Antibody substitutions at the interface with leucine rich repeat containing 20

Target, leucine rich repeat containing 20: MTTFSQLRELHLEGNFLHRLPSEVSALQHLKAIDLSRNQFQDFPEQLTALPALETINLEENEIVDVPVEKLAAMPALRSINLRFNPLNAEVRVIAPPLIKFDMLMSPEGARAPLP

Starting antibody Fv: VH: QVQLQESGPGLVAPSQSLSITCTVSGFSLSRYRVNWVRQPPGKGLEWLGMINYRGDTSYNSALKSRLSISKDNSKSQVFLKMNSLHTDDTARYYCARLHSGYMNYWGQGTTVTVSS VL: DIVLTQSPASLSASVGETVTITCRASGNIDDDLAWYQQKQGKSPQLLVYYADELEDGVPSRFSGSGSGTQYSLKINSLQPDDFGSYYCQHNNDTVTFGGGTKLEIK

Backbone model:
């Protein structure tokens, strides 16, 4: 049986997730994850331990705070989309000097455009 | 410090409507969701519904037709309305806020008795 | 919808004993389970989240365990302050509580 651990991309967008499935922590080869349009209120910090992860999409969740220092330390991360989350003002101040990759944020209170 | 406090009518007649206000402090309703839970006398906890930071709501399916949750961010207030009351709606009503994915900040609750 | 079945519904025990309360889910909930304590006349208080993570300030004699559909709360060396009711809870698009377990002094 092919193991879950070989997965390179994981698409979980548009669900009612408020917590990352525990199996995701074992995905040593995962390069991209889409968690957009879910109900995360806490940042899923298990993602920061994934060595190959390059792209995180958390657009349209309920995230207030992010672990900026842990994100900055991720070895492969190149892009994180946090648009349309209720991020606190501290994140918006702390992230620019520490984050050297694409970190997408929207203005305070902005809503996602309709398709 | 995070606080929630419920205020309700105490006694309400059957077939009427219930309105309860949850006043919050120590956090912003523009960033956090609030849940409503009730507990009939001598019985367990029953989730009623929630309202998120954007104003989207979700309800207990068995009660959905009678429930309405709304809020006023500027007043730090969340409102629960329940129509068509029955005597078995007698309960203590709580509002609660999420921490670490679960409800660790609860109001004291307010007792509502539905009786003629 | 997920249904949570707690057992036992009530339990009598003495101070110093170790007790275990169980919660069974009607389907796999992937450790997405919390435990609450409610003392007589008080609001519920979170004890455990994510099946086995203790909330800050909760004594280490409380522990949660389990996976899949089967979960337990263990209380070592019961103290007088531990008597009351205990509820498990699962959260997805809605919130579900177990029926509760009343822990009484023997």
């Amino acid at each position: 049986m092919t193991t879950f651990s070989q997965l390179r991309e994981l698409h979980l967008e548009g669900n009612f997730l408020h917590r990352l499935p525990s199996e995701v922590s074992a995905l040593q080869h995962l390069k991209a994850i889409d968690l957009s349009r879910n109900q995360f209120q806490d940042f899923p910090e298990q993602l920061t331990a994934l060595p190959a992860l390059e792209t995180i999409n958390l657009e349209e969740n309920e995230i207030v705070d992010v672990p900026v220092e842990k994100l900055a330390a991720m070895p492969a991360l190149r892009s994180i989309n946090l648009r349309f989350n209720p991020l606190n003002a501290e994140v918006r101040v702390i992230a620019p000097p520490l984050i050297k990759f694409d970190m997408l944020m929207s203005p305070e209170g902005a809503r996602a455009p309709l398709p | 410090q995070v606080q929630l406090q419920e205020s309700g009518p105490g006694l309400v007649a059957p077939s009427q409507s219930l309105s309860i206000t949850c006043t919050v402090s120590g956090f912003s309703l523009s960033r956090y969701r609030v849940n409503w839970v009730r507990q009939p006398p001598g019985k367990g906890l029953e989730w009623l519904g929630m309202i998120n930071y954007r104003g989207d709501t979700s309800y207990n399916s068995a009660l959905k037709s009678r429930l309405s949750i709304s809020k006023d961010n500027s007043k730090s207030q969340v409102f629960l309305k329940m129509n068509s009351l029955h005597t078995d709606d007698t309960a203590r009503y709580y509002c609660a806020r999420l921490h670490s994915g679960y409800m660790n900040y609860w109001g004291q609750g307010t007792t509502v008795t539905v009786s003629s | 919808d997920i249904v949570l079945t707690q057992s036992p519904a009530s339990l009598s025990a003495s101070v110093g004993e170790t007790v275990t309360i169980t919660c069974r889910a009607s389907g796999n909930i992937d450790d997405d389970l919390a435990w609450y304590q409610q003392k007589q006349g008080k609001s519920p208080q979170l004890l455990v989240y994510y099946a086995d993570e203790l909330e800050d300030g909760v004594p280490s004699r409380f522990s949660g365990s389990g996976s899949g559909t089967q979960y337990s709360l263990k209380i070592n060396s019961l103290q007088p302050d531990d008597f009351g009711s205990y509820y498990c809870q699962h959260n997805n698009d809605t919130v579900t509580f177990g029926g509760g377990t009343k822990l009484e002094i023997k």

Numbering is sequential along each chain shown. Antibody residues are labelled heavy or light, and all others belong to the target.

The site consists mostly of loops. At the start, the light chain covers Phe16, His18 and Arg19, while the heavy chain mainly meets Gln41, Glu62, Val64 and the stretch around Pro86. Every structure and outcome here comes from computation, with nothing measured in a laboratory.

1. Q: Which direction does binding move with light Asp32 to Arg and light Tyr50 to Arg? A: Sharply downward from the start, by prediction. Originally, light Asp32 in CDR-L1 hydrogen-bonds to His18, and light Tyr50 in CDR-L2 rests against Arg19. The variant cannot be placed reliably, perhaps because Arg19 repels the added positive charges. The starting design remains the running best.

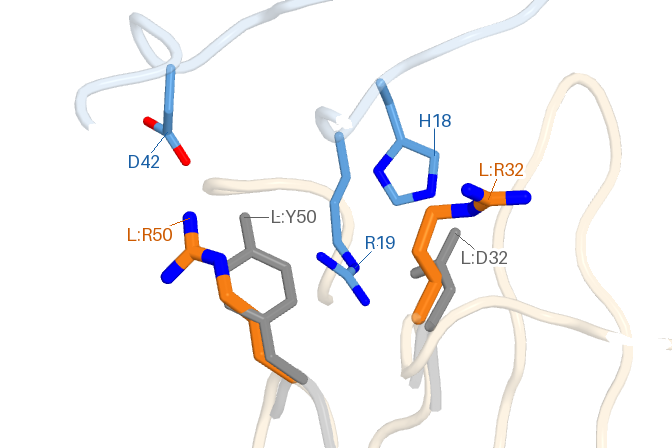
Light Asp32 to Arg and Tyr50 to Arg are overlaid on the earlier pose near His18, Arg19 and Asp42, with old side chains gray, new ones orange and target residues blue. The close-ups each come from a single predicted structure, whose polar contacts are dashed; a bond that most other predictions lack is treated as absent in the text.

2. Q: Will the target be bound less tightly after light Asp32 to Gly and light Tyr50 to Phe? A: Yes, weaker binding is predicted, so neither is kept. Phenylalanine lies against both His18 and Arg19, but glycine has no side chain to hold His18. The backbone of light Asp30 also loses its hydrogen bond to Arg19. These losses may outweigh the added packing.

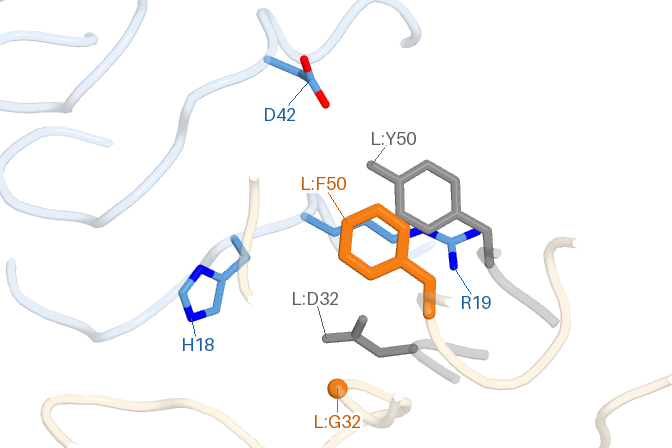
Light Asp32 to Gly and Tyr50 to Phe appear with target His18, Arg19 and Asp42.

3. Q: Are heavy Tyr32 to Met, heavy Tyr53 to Gln, heavy Arg54 to Tyr and light Asn92 to Phe favourable for binding? A: No, the set is predicted to be unfavourable and is dropped. Methionine gives up Val64, while glutamine loses Pro86 and the hydrogen bonds to the Asn61 and Phe84 backbones. The new tyrosine bonds to Phe84 instead, phenylalanine meets Phe16, and CDR-H3 gains bonds to Gln41 and Asp42, apparently without compensating.

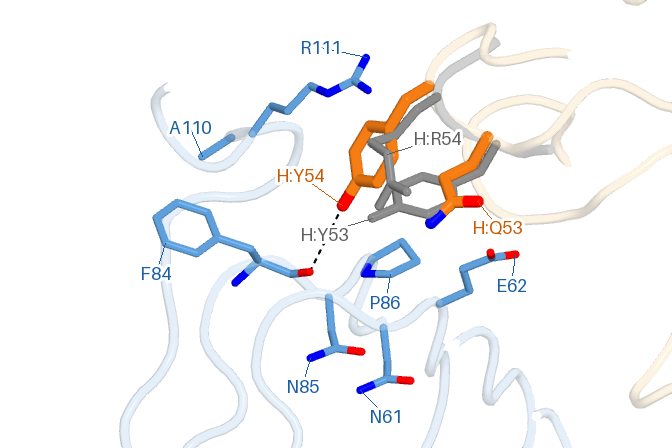
Heavy Tyr53 to Gln and Arg54 to Tyr appear with target Glu62, Phe84, Pro86 and Arg111.

4. Q: Which way does binding move with heavy Tyr32 to Leu, heavy Arg33 to Val and light Asp30 to Leu? A: Far downward in the prediction, so the running best stands. The original residues contact Val64, Glu62 and Arg19, respectively. No dependable complex emerges, and valine's inability to continue the salt bridge to Glu62 is one plausible cause.

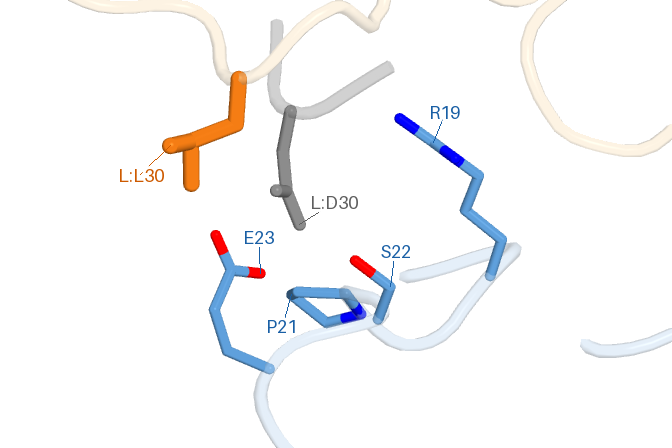
Light Asp30 to Leu appears with target Arg19, Pro21, Ser22 and Glu23.

5. Q: Will the target be held less tightly after heavy Arg33 to Lys, light Asp30 to Tyr and light Asp32 to Asn? A: Yes, much less tightly as modelled, and none is kept. The new contacts are uncertain. Lysine preserves charge and asparagine preserves shape, but they may not reproduce the bonds to Glu62 and His18. The bulky tyrosine near Arg19 could also contribute.

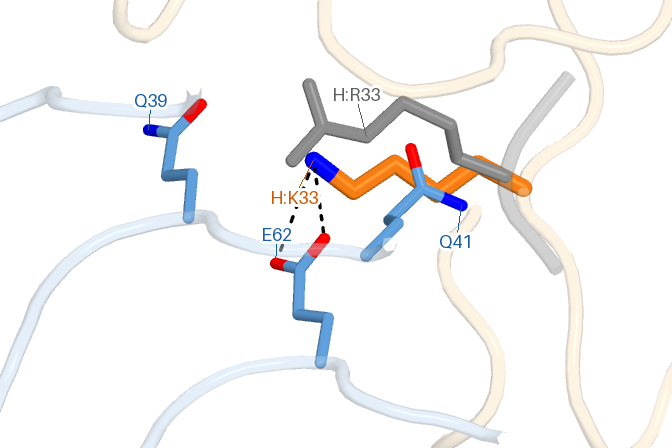
Heavy Arg33 to Lys appears with target Gln39, Gln41 and Glu62.

6. Q: Do light Asn91 to Tyr, light Asn92 to Asp and light Asp93 to Pro favour binding? A: They are predicted to be about neutral, and the running best stays. In CDR-L3, tyrosine remains against His18 but trades a backbone hydrogen bond there for a bond to Gln39. The new aspartate makes no lasting contact, and proline still touches Phe16. CDR-H3 gains bonds to Gln41 and Asp42, so extra hydrogen bonds alone do not ensure improvement.

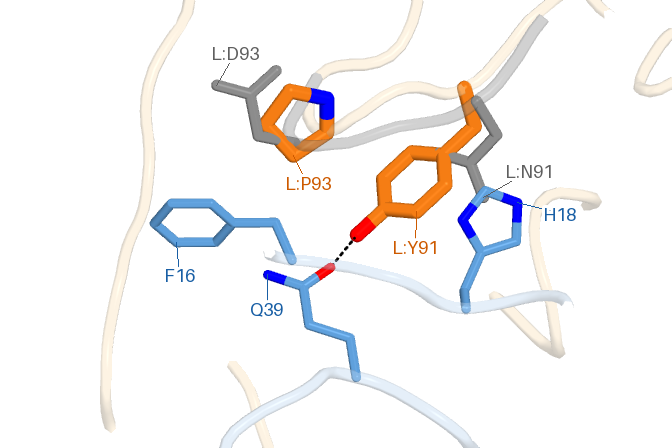
Light Asn91 to Tyr and Asp93 to Pro appear with target Phe16, His18 and Gln39.

7. Q: Where does binding go with heavy Ser100 to Leu and light Asn91 to Ser? A: Steeply downward, by prediction, and both are dropped. Beforehand, heavy Ser100 in CDR-H3 grazes Asp42 and light Asn91 lies against His18. The variant has no trustworthy placement. Leucine may be too bulky and nonpolar beside Asp42, although its effect is not isolated.

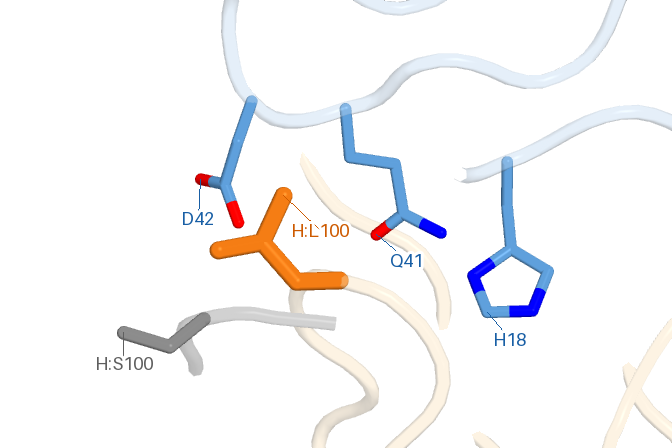
Heavy Ser100 to Leu is overlaid on the earlier pose near target His18, Gln41 and Asp42.

8. Q: Will binding loosen after heavy Tyr32 to Leu, heavy Arg33 to Tyr and light Tyr50 to Asp? A: Yes, a large loss is predicted, leaving the running best unchanged. The substitutions remove the rings resting on Val64 and Arg19, along with the charge paired with Glu62. Any of these could matter, and the new arrangement is too uncertain to interpret.

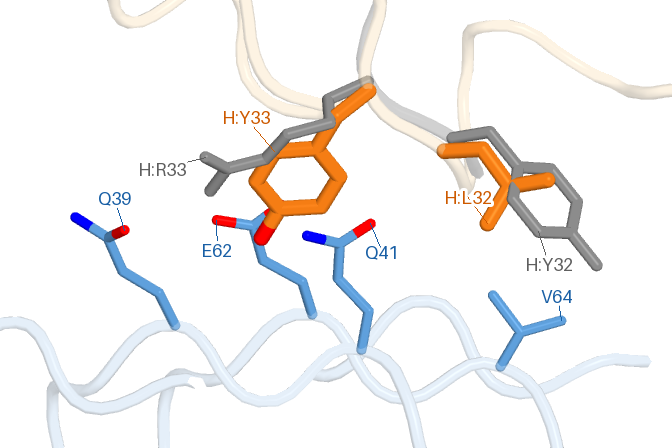
Heavy Tyr32 to Leu and Arg33 to Tyr are overlaid on the earlier pose near target Gln39, Gln41, Glu62 and Val64.

9. Q: Are light Asn92 to Gly and light Asp93 to Glu favourable for binding? A: Yes, they are predicted to be favourable, and this becomes the running best. Glutamate keeps the contact with Phe16, which glycine only brushes. Elsewhere, heavy His99 now presses against Asp42 and hydrogen-bonds to it. A more flexible CDR-L3 might let the interface settle, but the local contacts explain little.

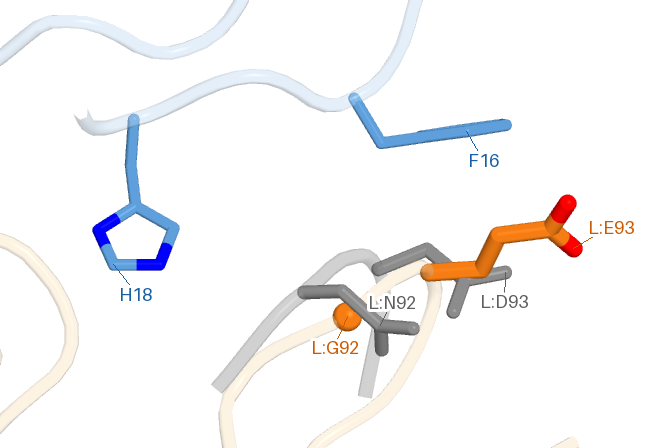
Light Asn92 to Gly and Asp93 to Glu appear with target Phe16 and His18.

10. Q: Which direction does binding take with heavy Arg31 to Lys, heavy Tyr53 to His and light Asn91 to Lys? A: Upward in the prediction, and all three are carried forward. Heavy Lys31 keeps Val64 and Pro86 but lacks the salt bridge to Glu108. Heavy His53 stays against Glu62 and Pro86 without tyrosine's bonds to the target backbone. Light Lys91 adds a hydrogen bond to Gln39, and the heavy Ser100 backbone switches its bond from His18 to Gln41. Engaging these glutamines may outweigh the losses.

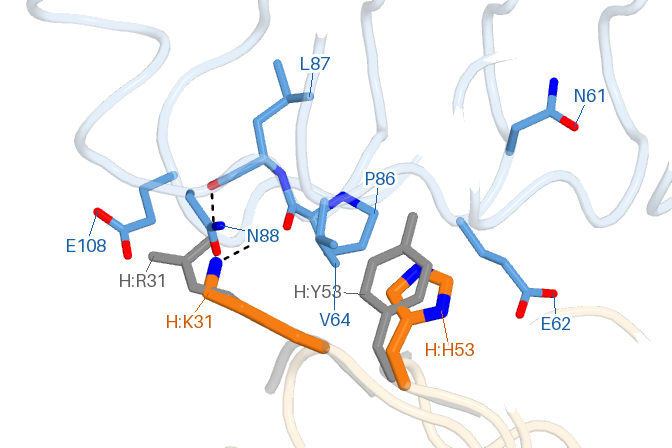
Heavy Arg31 to Lys and Tyr53 to His appear with target Glu62, Val64, Pro86 and Glu108.

11. Q: Will the target be bound less tightly after heavy His53 to Phe, heavy Asp56 to Tyr, light Lys91 to His and light Gly92 to Val? A: Yes, less tightly as computed, so none is kept. Phenylalanine preserves the packing on Glu62 and Pro86, tyrosine finds no steady partner, and valine only skims Phe16 and Gln39. The clearest loss, and a possible cause, is the bond from light Lys91 to Gln39.

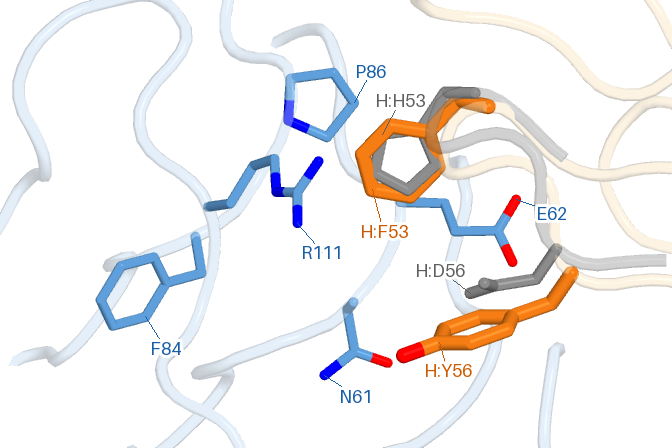
Heavy His53 to Phe and Asp56 to Tyr appear with target Glu62, Pro86 and Arg111.

12. Q: Do heavy Ser100 to Arg, light Asp32 to His and light Tyr50 to Glu favour binding? A: No, they are predicted to be strongly unfavourable and are dropped. In the running best, heavy Ser100 bonds to Gln41 and Asp42, light Asp32 bonds to His18, and light Tyr50 meets Arg19. Although arginine near Asp42 and glutamate near Arg19 look complementary, no reliable complex results. Fit may matter more here than charge pairing.

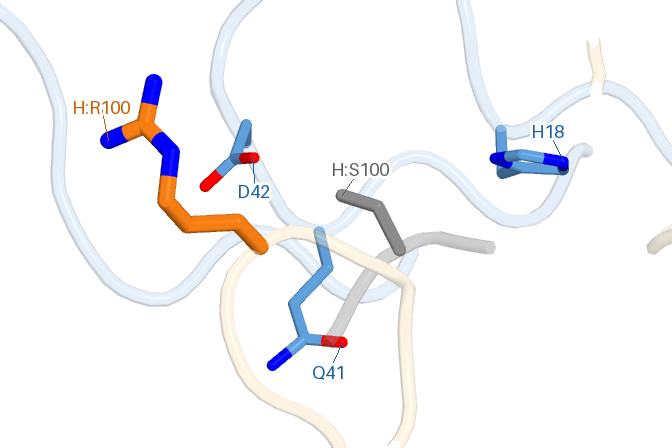
Heavy Ser100 to Arg is overlaid on the earlier pose near target His18, Gln41 and Asp42.

13. Q: Which way does binding move with heavy Ser100 to Gln, heavy Gly101 to Ser, light Asp31 to Tyr and light Lys91 to Leu? A: Far downward, by prediction, so the running best stands. Glutamine retains the bonds to Gln41 and Asp42, and light position 31 still only grazes Arg19. However, heavy position 101 and light position 91 exchange backbone hydrogen bonds to His18 for simple packing. Leucine cannot bond to Gln39, and heavy His99 loses its packing against Asp42. A thinner polar network may explain the fall.

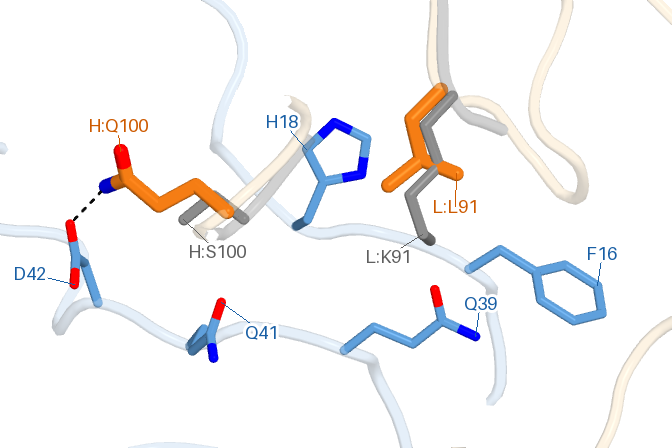
Heavy Ser100 to Gln and light Lys91 to Leu appear with target His18, Gln39, Gln41 and Asp42.

14. Q: Will binding loosen after heavy Ser30 to Ala, heavy Tyr102 to Lys, heavy Met103 to Leu and light Gly92 to Tyr? A: No, it is predicted to tighten, making this the running best. Where glycine hardly reaches Phe16, light Tyr92 lies against both Phe16 and Leu17. The three heavy positions make little or no contact before or after. Elsewhere, heavy Lys31 gains a bond to Asn88 and heavy Arg33 settles against Gln39. Covering the hydrophobic patch with a ring is a plausible, unisolated reason for the gain.

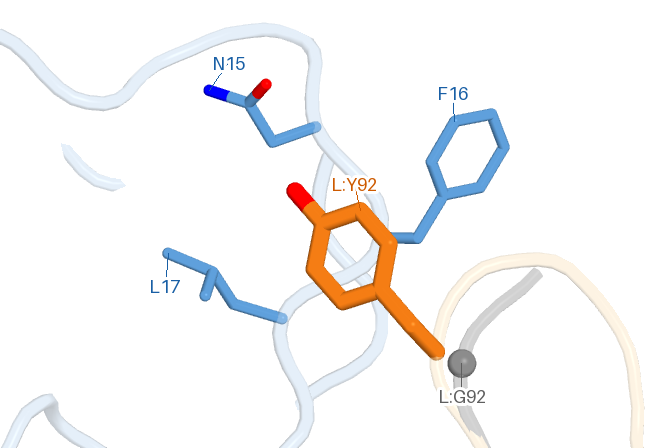
Light Gly92 to Tyr appears with target Asn15, Phe16 and Leu17.

15. Q: Are heavy Arg33 to Leu, heavy Ser100 to Leu and light Asp32 to Thr favourable for binding? A: No, they are computed to be very unfavourable, and none is kept. The old side chains bond to Gln39, Glu62, Asp42 and His18. The variant cannot be positioned with confidence, probably because leucine side chains form no hydrogen bonds and threonine is shorter than aspartate and uncharged.

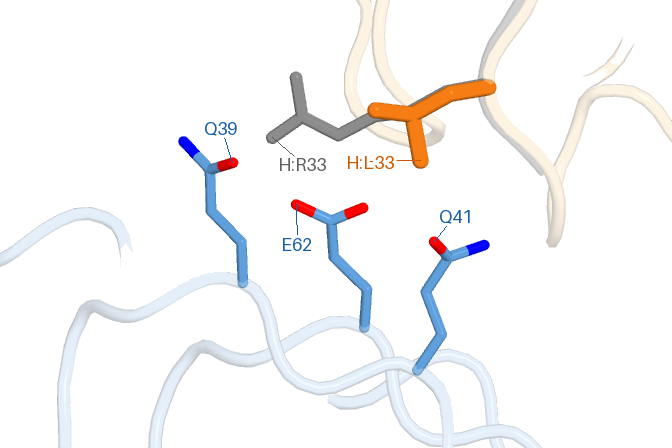
Heavy Arg33 to Leu is overlaid on the earlier pose near target Gln39, Gln41 and Glu62.

16. Q: Where does binding go with heavy Asp56 to Ser, heavy His99 to Phe, heavy Gly101 to Ser and light Tyr92 to Leu? A: Downward in the prediction, and the set is dropped. The antibody sits differently, with heavy position 99 leaving Asp42 for Asp65, Asn88, Glu90, Val91 and Ile94. The new serines only brush Gln41 and Glu45, and light position 92 loses Phe16 and Leu17. The new patch apparently does not repay those losses.

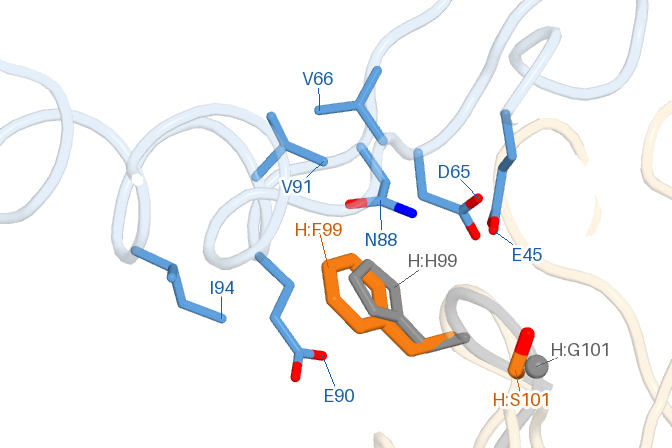
Heavy His99 to Phe and Gly101 to Ser appear near target Glu45, Asp65, Val91 and Ile94, with the old binder overlaid on the new pose.

The overall best is design 14, which builds on designs 9 and 10. It has a confidently modelled interface and is predicted to bind far better than the start.

Its sequence: VH: QVQLQESGPGLVAPSQSLSITCTVSGFSLAKYRVNWVRQPPGKGLEWLGMINHRGDTSYNSALKSRLSISKDNSKSQVFLKMNSLHTDDTARYYCARLHSGKLNYWGQGTTVTVSS VL: DIVLTQSPASLSASVGETVTITCRASGNIDDDLAWYQQKQGKSPQLLVYYADELEDGVPSRFSGSGSGTQYSLKINSLQPDDFGSYYCQHKYETVTFGGGTKLEIK

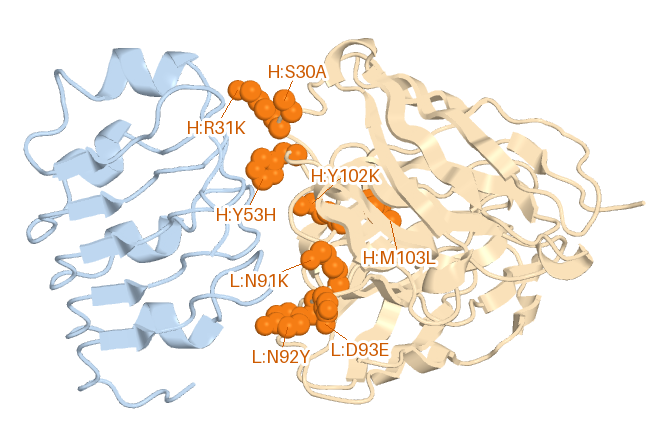
The whole final complex shows the target in pale blue, the binder in pale orange and side chains that differ from the start as orange spheres.

For this target, the predictions favour a polar centre with packing on either side. The centre uses heavy Arg33 for Glu62 and Gln39, heavy His99 and a small Ser100 for Asp42, and the CDR-H3 backbone for Gln41. An acidic light Asp32 holds His18, while light Lys91 supplies a long hydrogen-bond donor for Gln39. On one side, the long side chain of heavy Lys31 covers Val64 and Pro86, the ring of heavy His53 meets Glu62 and Pro86, and heavy Arg54 pairs with Glu60. On the other, light Tyr92 and light Glu93 cover Phe16, while the ring of light Tyr50 and the backbone of light Asp30 hold Arg19.

The predictions argue against replacing heavy Arg33 or light Asp32, even conservatively, enlarging heavy Ser100 or heavy Gly101, removing the ring of heavy Tyr32, or putting a charge at light position 50. Because every design combines substitutions, these preferences are inferences from recurring patterns.